# Fitting an antibody Fv to a bacterial DUF1508 protein

An alanine in a short Ser-Ala-Asn loop was the most distinctive residue of this site, touching both VH and VL of the starting antibody. The target was a bacterial DUF1508 domain-containing protein. All structures and outcomes below are model predictions, untested at the bench.

Target sequence: MENPKFELYKSSANSQYYFRLKAVNGKITLSSEGYIAKQSCKDGIASVKQNAPDEQRFERRQNNGSYTFVLKARNGEIIGRSQSYTSPASRDTGIDSVKEDAPNATVDDLC

Starting Fv: VH: QVQLVQSGPEVKKPGTSMKISCKASGFTFSDRTIQWVRQARGQRLEWIGWINPKSGETNYAQKFQERVTITRDMSTSTAYMELSSLRSEDTAVYYCAAMGPSGSAFAYWGQGTLVTVSS VL: DIQMTQSPSSLSASVGDRVTITCRASQSIEQMLNWYQQKPGRAPKLLIYAADILQSGVPSRFSGSGSGTDFTLTISSLQPEDFATYYCQQGFDAPLTFGQGTKLEIK

Folding the sequences together gives this model.
């Protein structure tokens, strides 16, 4: 895998549309919630691309040794969520990956 | 204020069919996938299938594919689940549920409908 | 099919205790793991969705964590009303599957 990418897909679990951002190594660094309409999911990807460069849009979270983050739009809406990390350092690396990858990532439409 | 109200309990003979209604209120019916699950006494929840009310699209668990039909009526904001060729192991509480705003979880549940299949 | 395995199957604890319930998926489900509480004779109630997001109206003593295959529900200070059975559920791929449940009894 040579470039980071968003994957856009429709869930068999609920018929809704999702995206995930994959780093060049194939690991998922940001995941969306479900969207009823495909275009809304595409708009969500665009919002991630717009907001990811801004450090102020990331909110760090932790619970019992689990470290995560969310990415927010300017209006405060959560537009993406991280996986669980085992340390603050690895979570911060995940934030850096999203900041670097999202603005220029391609979109792979798996629908 | 979101509410799902299911039809009342049923007692059925083996080999017959049952049909449960699930009337939705407090949200735009076309906006949320309606899920159906059941739970036999002392058992885990078992997924039956879903319907997308906007499109009418359904997806059924393979176990039920030959016997289940999930439908909806947009004018009454009601989903239906029909199970045919009933057998004693179909005795369970049947639930409908609506997906939450995020689309990832069964956020709102009906009260449950007990269906008892006995000879 | 994605199998969901909870541990323990049952436990007893006292009011005020910290309780941890685990859930393991047979393959990665990313963060698409939900937790439900069910009391006898009642419909399940959503507690946690997307592995770690607290549903509106759920007390803050409940929390979730994990991604991939290993997930945890924690009750930080057990209350008498927390007597129930707890289920994890994957929302990643059909068929949707639930764990076998963890029955929590209050001493």
């Amino acid at each position: 895998m040579e470039n980071p990418k968003f994957e856009l897909y429709k869930s068999s679990a609920n018929s809704q549309y999702y995206f995930r951002l994959k780093a060049v190594n194939g690991k998922i660094t940001l995941s969306s919630e479900g969207y009823i309409a495909k275009q809304s999911c595409k708009d969500g990807i665009a919002s991630v691309k717009q907001n990811a460069p801004d450090e102020q849009r990331f909110e760090r979270r932790q619970n019992n040794g689990s470290y995560t983050f969310v990415l927010k739009a300017r209006n405060g809406e959560i537009i993406g969520r991280s996986q669980s990390y085992t340390s603050p350092a690895s979570r911060d690396t995940g934030i850096d990956s999203v900041k670097e990858d999202a603005p220029n990532a391609t979109v792979d439409d798996l629908c | 204020q979101v509410q799902l109200v299911q039809s009342g309990p049923e007692v059925k003979k083996p080999g017959t069919s049952m049909k449960i209604s699930c009337k939705a209120s407090g949200f735009t019916f076309s906006d949320r996938t309606i899920q159906w699950v059941r739970q036999a006494r002392g058992q885990r929840l078992e997924w039956i299938g879903w319907i997308n009310p906007k499109s009418g699209e359904t997806n059924y668990a393979q176990k039920f594919q030959e016997r289940v039909t999930i439908t909806r009526d947009m004018s009454t904001s009601t989903a239906y689940m029909e199970l045919s060729s009933l057998r004693s192991e179909d005795t369970a509480v049947y639930y409908c549920a609506a997906m939450g705003p995020s689309g990832s979880a069964f956020a709102y549940w009906g009260q449950g409908t007990l269906v008892t299949v006995s000879s | 099919d994605i199998q969901m395995t909870q541990s323990p199957s049952s436990l007893s604890a006292s009011v005020g205790d910290r309780v941890t319930i685990t859930c393991r998926a047979s393959q990665s489900i990313e963060q698409m793991l939900n937790w439900y509480q069910q009391k006898p004779g009642r419909a399940p109630k959503l507690l946690i969705y997307a592995a770690d997001i607290l549903q509106s109206g759920v007390p803050s003593r409940f929390s979730g964590s994990g991604s991939g295959t290993d997930f945890t529900l924690t009750i930080s200070s057990l209350q008498p009303e927390d007597f129930a059975t707890y289920y994890c559920q994957q929302g990643f791929d059909a068929p949707l599957t639930f764990g076998q449940g963890t029955k929590l009894e209050i001493k």

Numbering is sequential along each chain, and binder residues are marked VH or VL.

## Round 1: VL Glu30

With phenylalanine in place of VL Glu30, predicted affinity fell sharply. The glutamate had formed a salt bridge with target Arg20 and packed against Ile28, and the ring kept only the packing. This spot near an arginine probably suited an acidic group better than a bulky, nonpolar one.

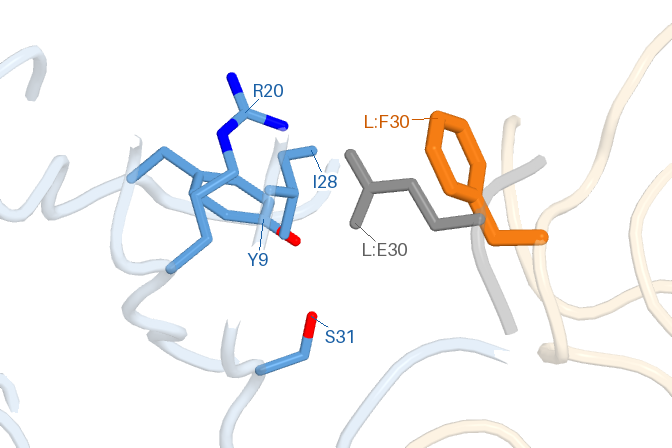
Phenylalanine (orange) in place of VL Glu30 (gray), with target Tyr9, Arg20, Ile28 and Ser31 (blue). Throughout, dashed lines are the polar contacts of just the one model drawn; a bond that most other predictions lack is treated as absent in the text.

## Round 2: VH Asn59

Set against the working design, aspartate in place of VH Asn59 gave far inferior modelled binding. The hydrogen bond to the target's Ser12 backbone disappeared, as did VH Trp50's packing on that serine. Asparagine can donate a hydrogen bond and aspartate normally cannot, which may explain the loss.

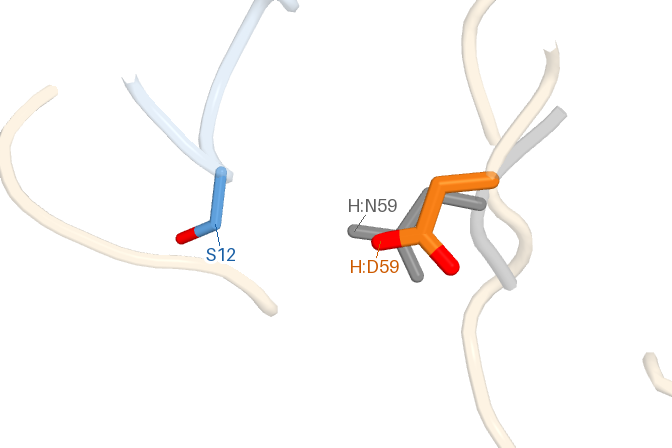
Aspartate in place of VH Asn59, beside target Ser12.

## Round 3: VH Ser102, VH Gly103 and VL Gln31

With tyrosine in place of VH Ser102, glutamine in place of VH Gly103 and tyrosine in place of VL Gln31, the variant was predicted to be the weaker binder. CDR-H3 traded its backbone hydrogen bonds to target Gly34, Asn14 and Tyr18 for contacts around Ser32 and Glu33. VL Tyr31 bonded to target Ser31 instead of Ser82. No single replacement could be blamed.

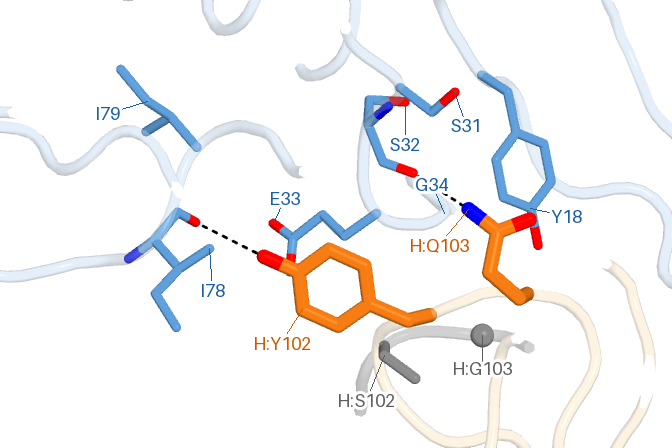
Tyrosine and glutamine in place of VH Ser102 and Gly103, near target Tyr18, Ser32, Glu33 and Gly34.

## Round 4: VL Gln31

Once isoleucine stood in place of VL Gln31, the model bound the target more tightly. The glutamine had bonded to the target's Ser82 backbone and leaned on Gln83, whereas isoleucine packed against Ser31 and Arg81. Compact nonpolar packing was apparently worth more than that hydrogen bond, and the replacement entered the working design.

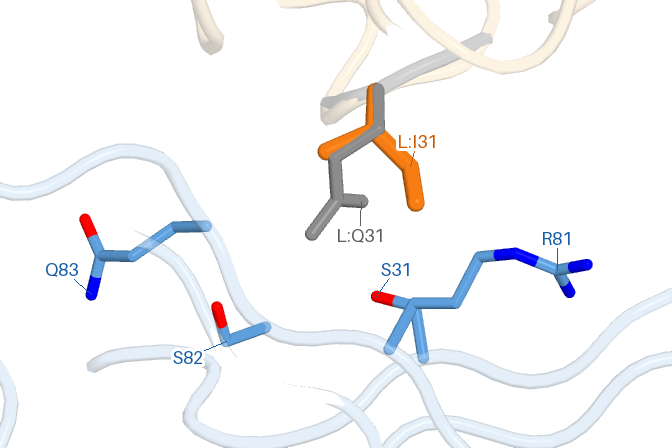
Isoleucine in place of VL Gln31, among target Ser31, Arg81, Ser82 and Gln83.

## Round 5: VH Met99, Ser102 and Gly103

With tyrosine in place of VH Met99, leucine in place of VH Ser102 and phenylalanine in place of VH Gly103, expected affinity dropped steeply. Packing on target Asn14 and Glu33 survived, but CDR-H3 again lost its backbone bonds, and VH Thr33 let go of target Ser15. The combined bulk probably kept the loop from lying close.

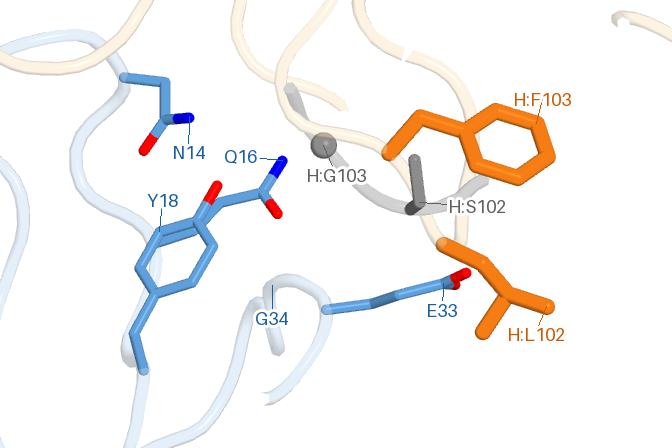
Leucine and phenylalanine in place of VH Ser102 and Gly103, near target Asn14, Tyr18, Glu33 and Gly34.

## Round 6: VH Asn59, VH Gly103 and VL Leu96

Serine in place of VH Asn59, valine in place of VH Gly103 and isoleucine in place of VL Leu96 gave computed binding inferior to the working design's. VL Ile96 still packed on target Ala13, but the bond to Ser12 from VH position 59 vanished, along with CDR-H3's backbone bonds. Either loss could have contributed.

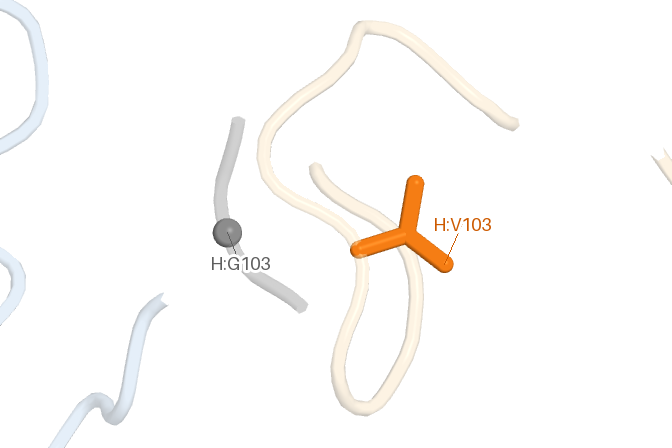
Valine in place of VH Gly103, with the old binder laid onto the new pose and no target residue close enough to draw.

## Round 7: VL Leu96

Phenylalanine in place of VL Leu96 probably made a much weaker binder. Leucine had rested against target Ala13, but the variant could not be placed reliably, so its contacts are unknown. Too little room for a ring is one plausible explanation.

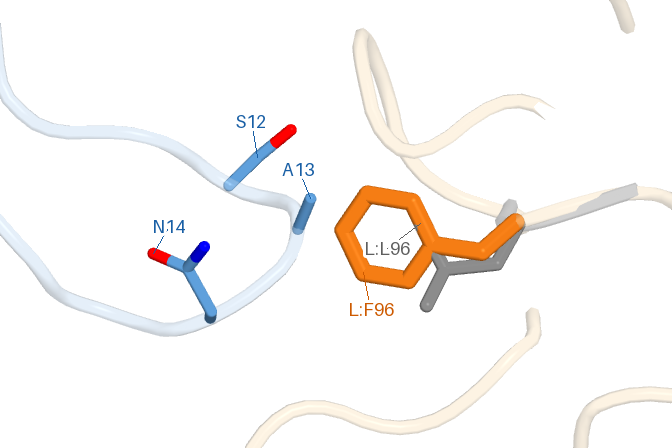
Phenylalanine in place of VL Leu96, laid onto the earlier pose beside target Ser12, Ala13 and Asn14.

## Round 8: VL Phe92

With tryptophan in place of VL Phe92, the model bound far more loosely. Both rings only grazed target Ser11, Ala13 and Arg20, with tryptophan also brushing Tyr9. Elsewhere, VH Gly103 lost its bond to target Tyr18 and VH Asp31 left Ile36, so the larger ring may have shifted the fit.

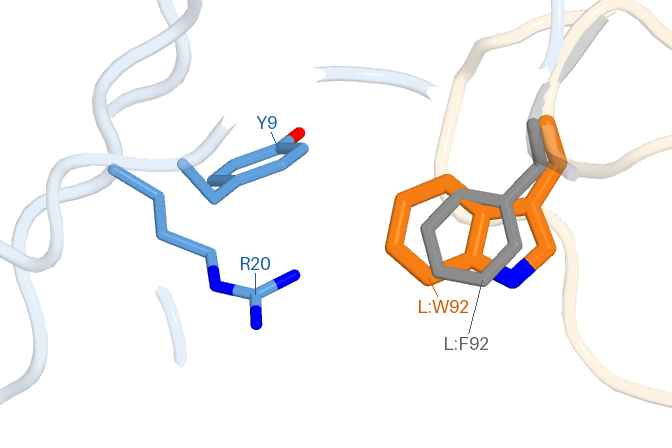
Tryptophan in place of VL Phe92, near target Tyr9 and Arg20.

## Round 9: VH Glu57

Where arginine was put in place of VH Glu57, predicted affinity plunged. The glutamate had formed a salt bridge with target Lys10. The variant gave no trustworthy pose, but putting a positive charge opposite that lysine was the likely problem.

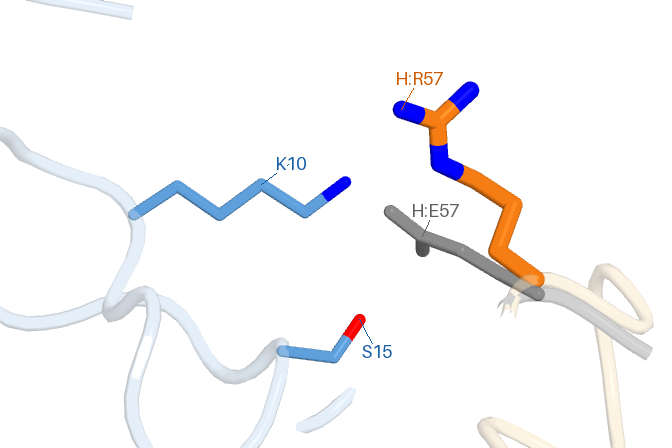
Arginine in place of VH Glu57, near target Lys10 and Ser15.

## Round 10: VL Ala94

Against the working design, glycine in place of VL Ala94 gave much poorer modelled binding. The backbone bond to target Ser12 remained, but the methyl group's packing on it was gone. Glycine may also have made CDR-L3 too flexible.

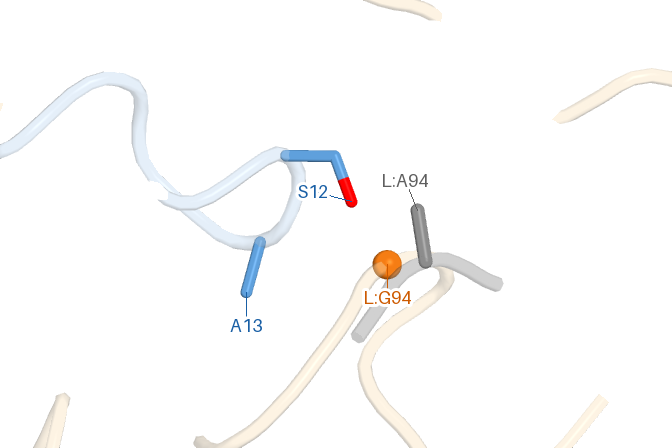
Glycine in place of VL Ala94, beside target Ser12 and Ala13.

## Round 11: VH Ser102

Lysine in place of VH Ser102 was predicted to make the stronger binder, and it was carried forward. Like serine, it packed on target Glu33 and made a backbone-to-backbone bond with Gly34. Those unchanged contacts did not explain the gain, though a positive charge near the glutamate plausibly helped.

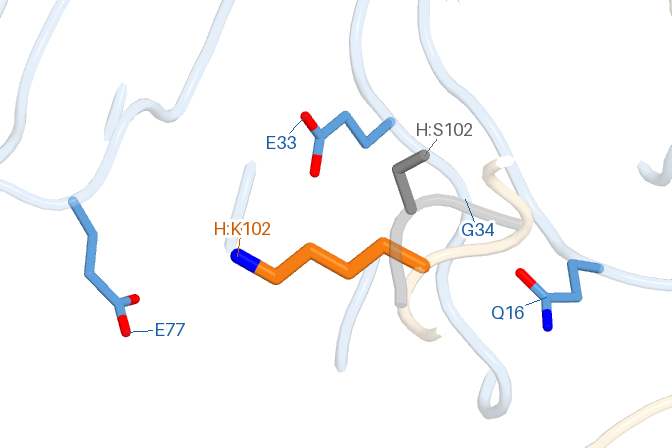
Lysine in place of VH Ser102, near target Gln16, Glu33, Gly34 and Glu77.

## Round 12: VL Ala94

Once arginine stood in place of VL Ala94, the model held the target much more loosely. It packed on target Ser12 but lost the backbone bond, and VH Asn59 lost its own bond to that serine. Together with the glycine result, this suggested a space sized for a methyl group.

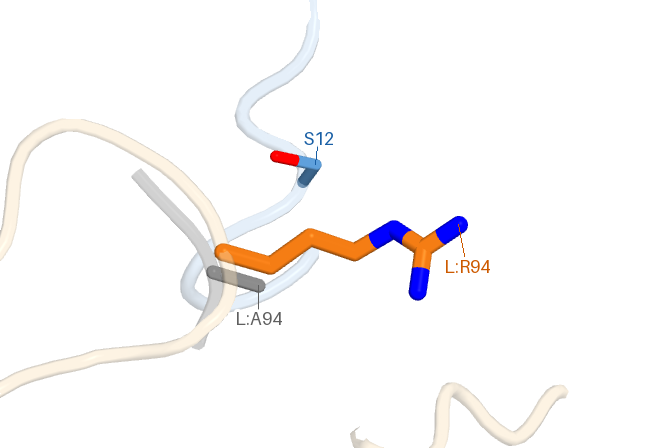
Arginine in place of VL Ala94, beside target Ser12.

## Round 13: VL Leu96

With histidine in place of VL Leu96, expected affinity fell a long way. Histidine kept the packing on target Ala13 and added a bond to its backbone, but VH Gly103 lost a bond it had been making to target Gln16. As with phenylalanine, a rigid ring seemed to fit poorly here.

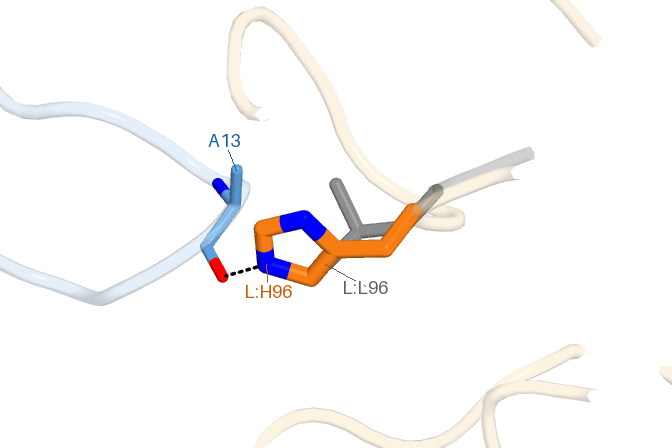
Histidine in place of VL Leu96, against target Ala13.

## Round 14: VL Asp93

Glutamate in place of VL Asp93 gave computed binding about equal to the working design's. The longer side chain gave up the hydrogen bond to target Ser12 and merely brushed Ser12 and Ala13. That bond apparently mattered little, and aspartate stayed.

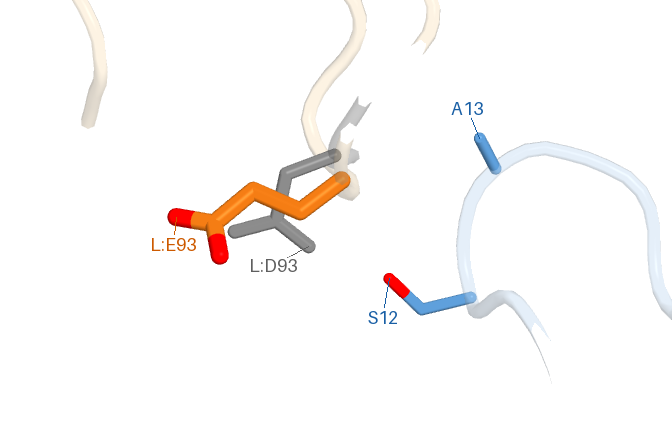
Glutamate in place of VL Asp93, near target Ser12 and Ala13.

## Round 15: VH Met99, VL Glu30 and VL Met32

With isoleucine in place of VH Met99, aspartate in place of VL Glu30 and phenylalanine in place of VL Met32, the variant was probably the stronger binder. VH Ile99 extended the packing on target Asn14 to Gln16. VL Asp30 stayed against target Ile28 and exchanged the Arg20 salt bridge for a hydrogen bond to Ser31, so that bridge was not indispensable. VL Phe32 took over the packing on target Tyr18. All three were kept, though their separate contributions are unknown.

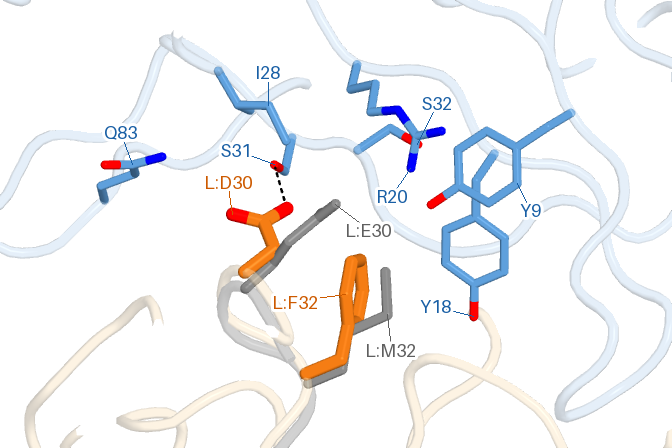
Aspartate and phenylalanine in place of VL Glu30 and Met32, near target Tyr18, Arg20, Ile28 and Ser31.

## What this target wants

The best design combined VH Ile99 and Lys102 with VL Asp30, Ile31 and Phe32. It was predicted to bind far better than the starting Fv, and its confidently modelled interface included a salt bridge from VH Lys102 to target Glu33.

Final Fv: VH: QVQLVQSGPEVKKPGTSMKISCKASGFTFSDRTIQWVRQARGQRLEWIGWINPKSGETNYAQKFQERVTITRDMSTSTAYMELSSLRSEDTAVYYCAAIGPKGSAFAYWGQGTLVTVSS VL: DIQMTQSPSSLSASVGDRVTITCRASQSIDIFLNWYQQKPGRAPKLLIYAADILQSGVPSRFSGSGSGTDFTLTISSLQPEDFATYYCQQGFDAPLTFGQGTKLEIK

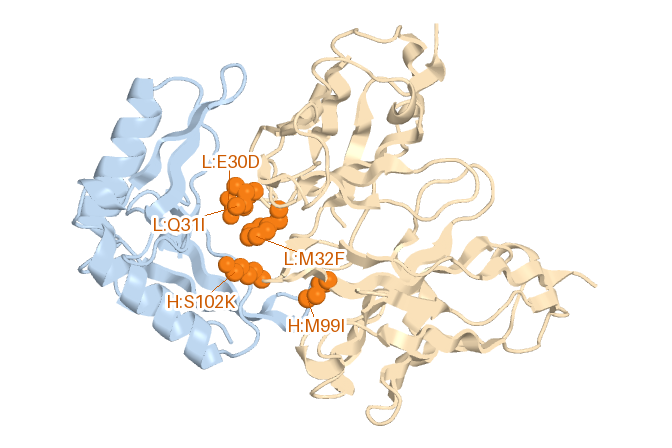
The final complex, with the target pale blue, the binder pale orange and side chains that differ from the start as orange spheres.

The predictions favor a close fit around the target loop from Ser12 to Asn14. VH Thr33, Gln35 and Trp50 held it throughout the successive working designs, alongside a hydrogen-bond donor at VH Asn59, a methyl group at VL Ala94 and an aliphatic side chain at VL Leu96.

Around that loop, they favor complementary charges, with VH Glu57 facing target Lys10 and VH Lys102 facing Glu33. They also favor an acid at VL position 30 and compact nonpolar packing at VL position 31. VL position 93 accepted either acid.

The replacements to avoid, on this modelled evidence, are rings at VL positions 30 and 96, tryptophan at VL 92, glycine or arginine at VL 94, aspartate at VH 59 and charge reversal at VH 57. VH Gly103 is probably best left alone, since every variant replacing it lost CDR-H3 backbone bonds and fared worse, although it was never changed by itself.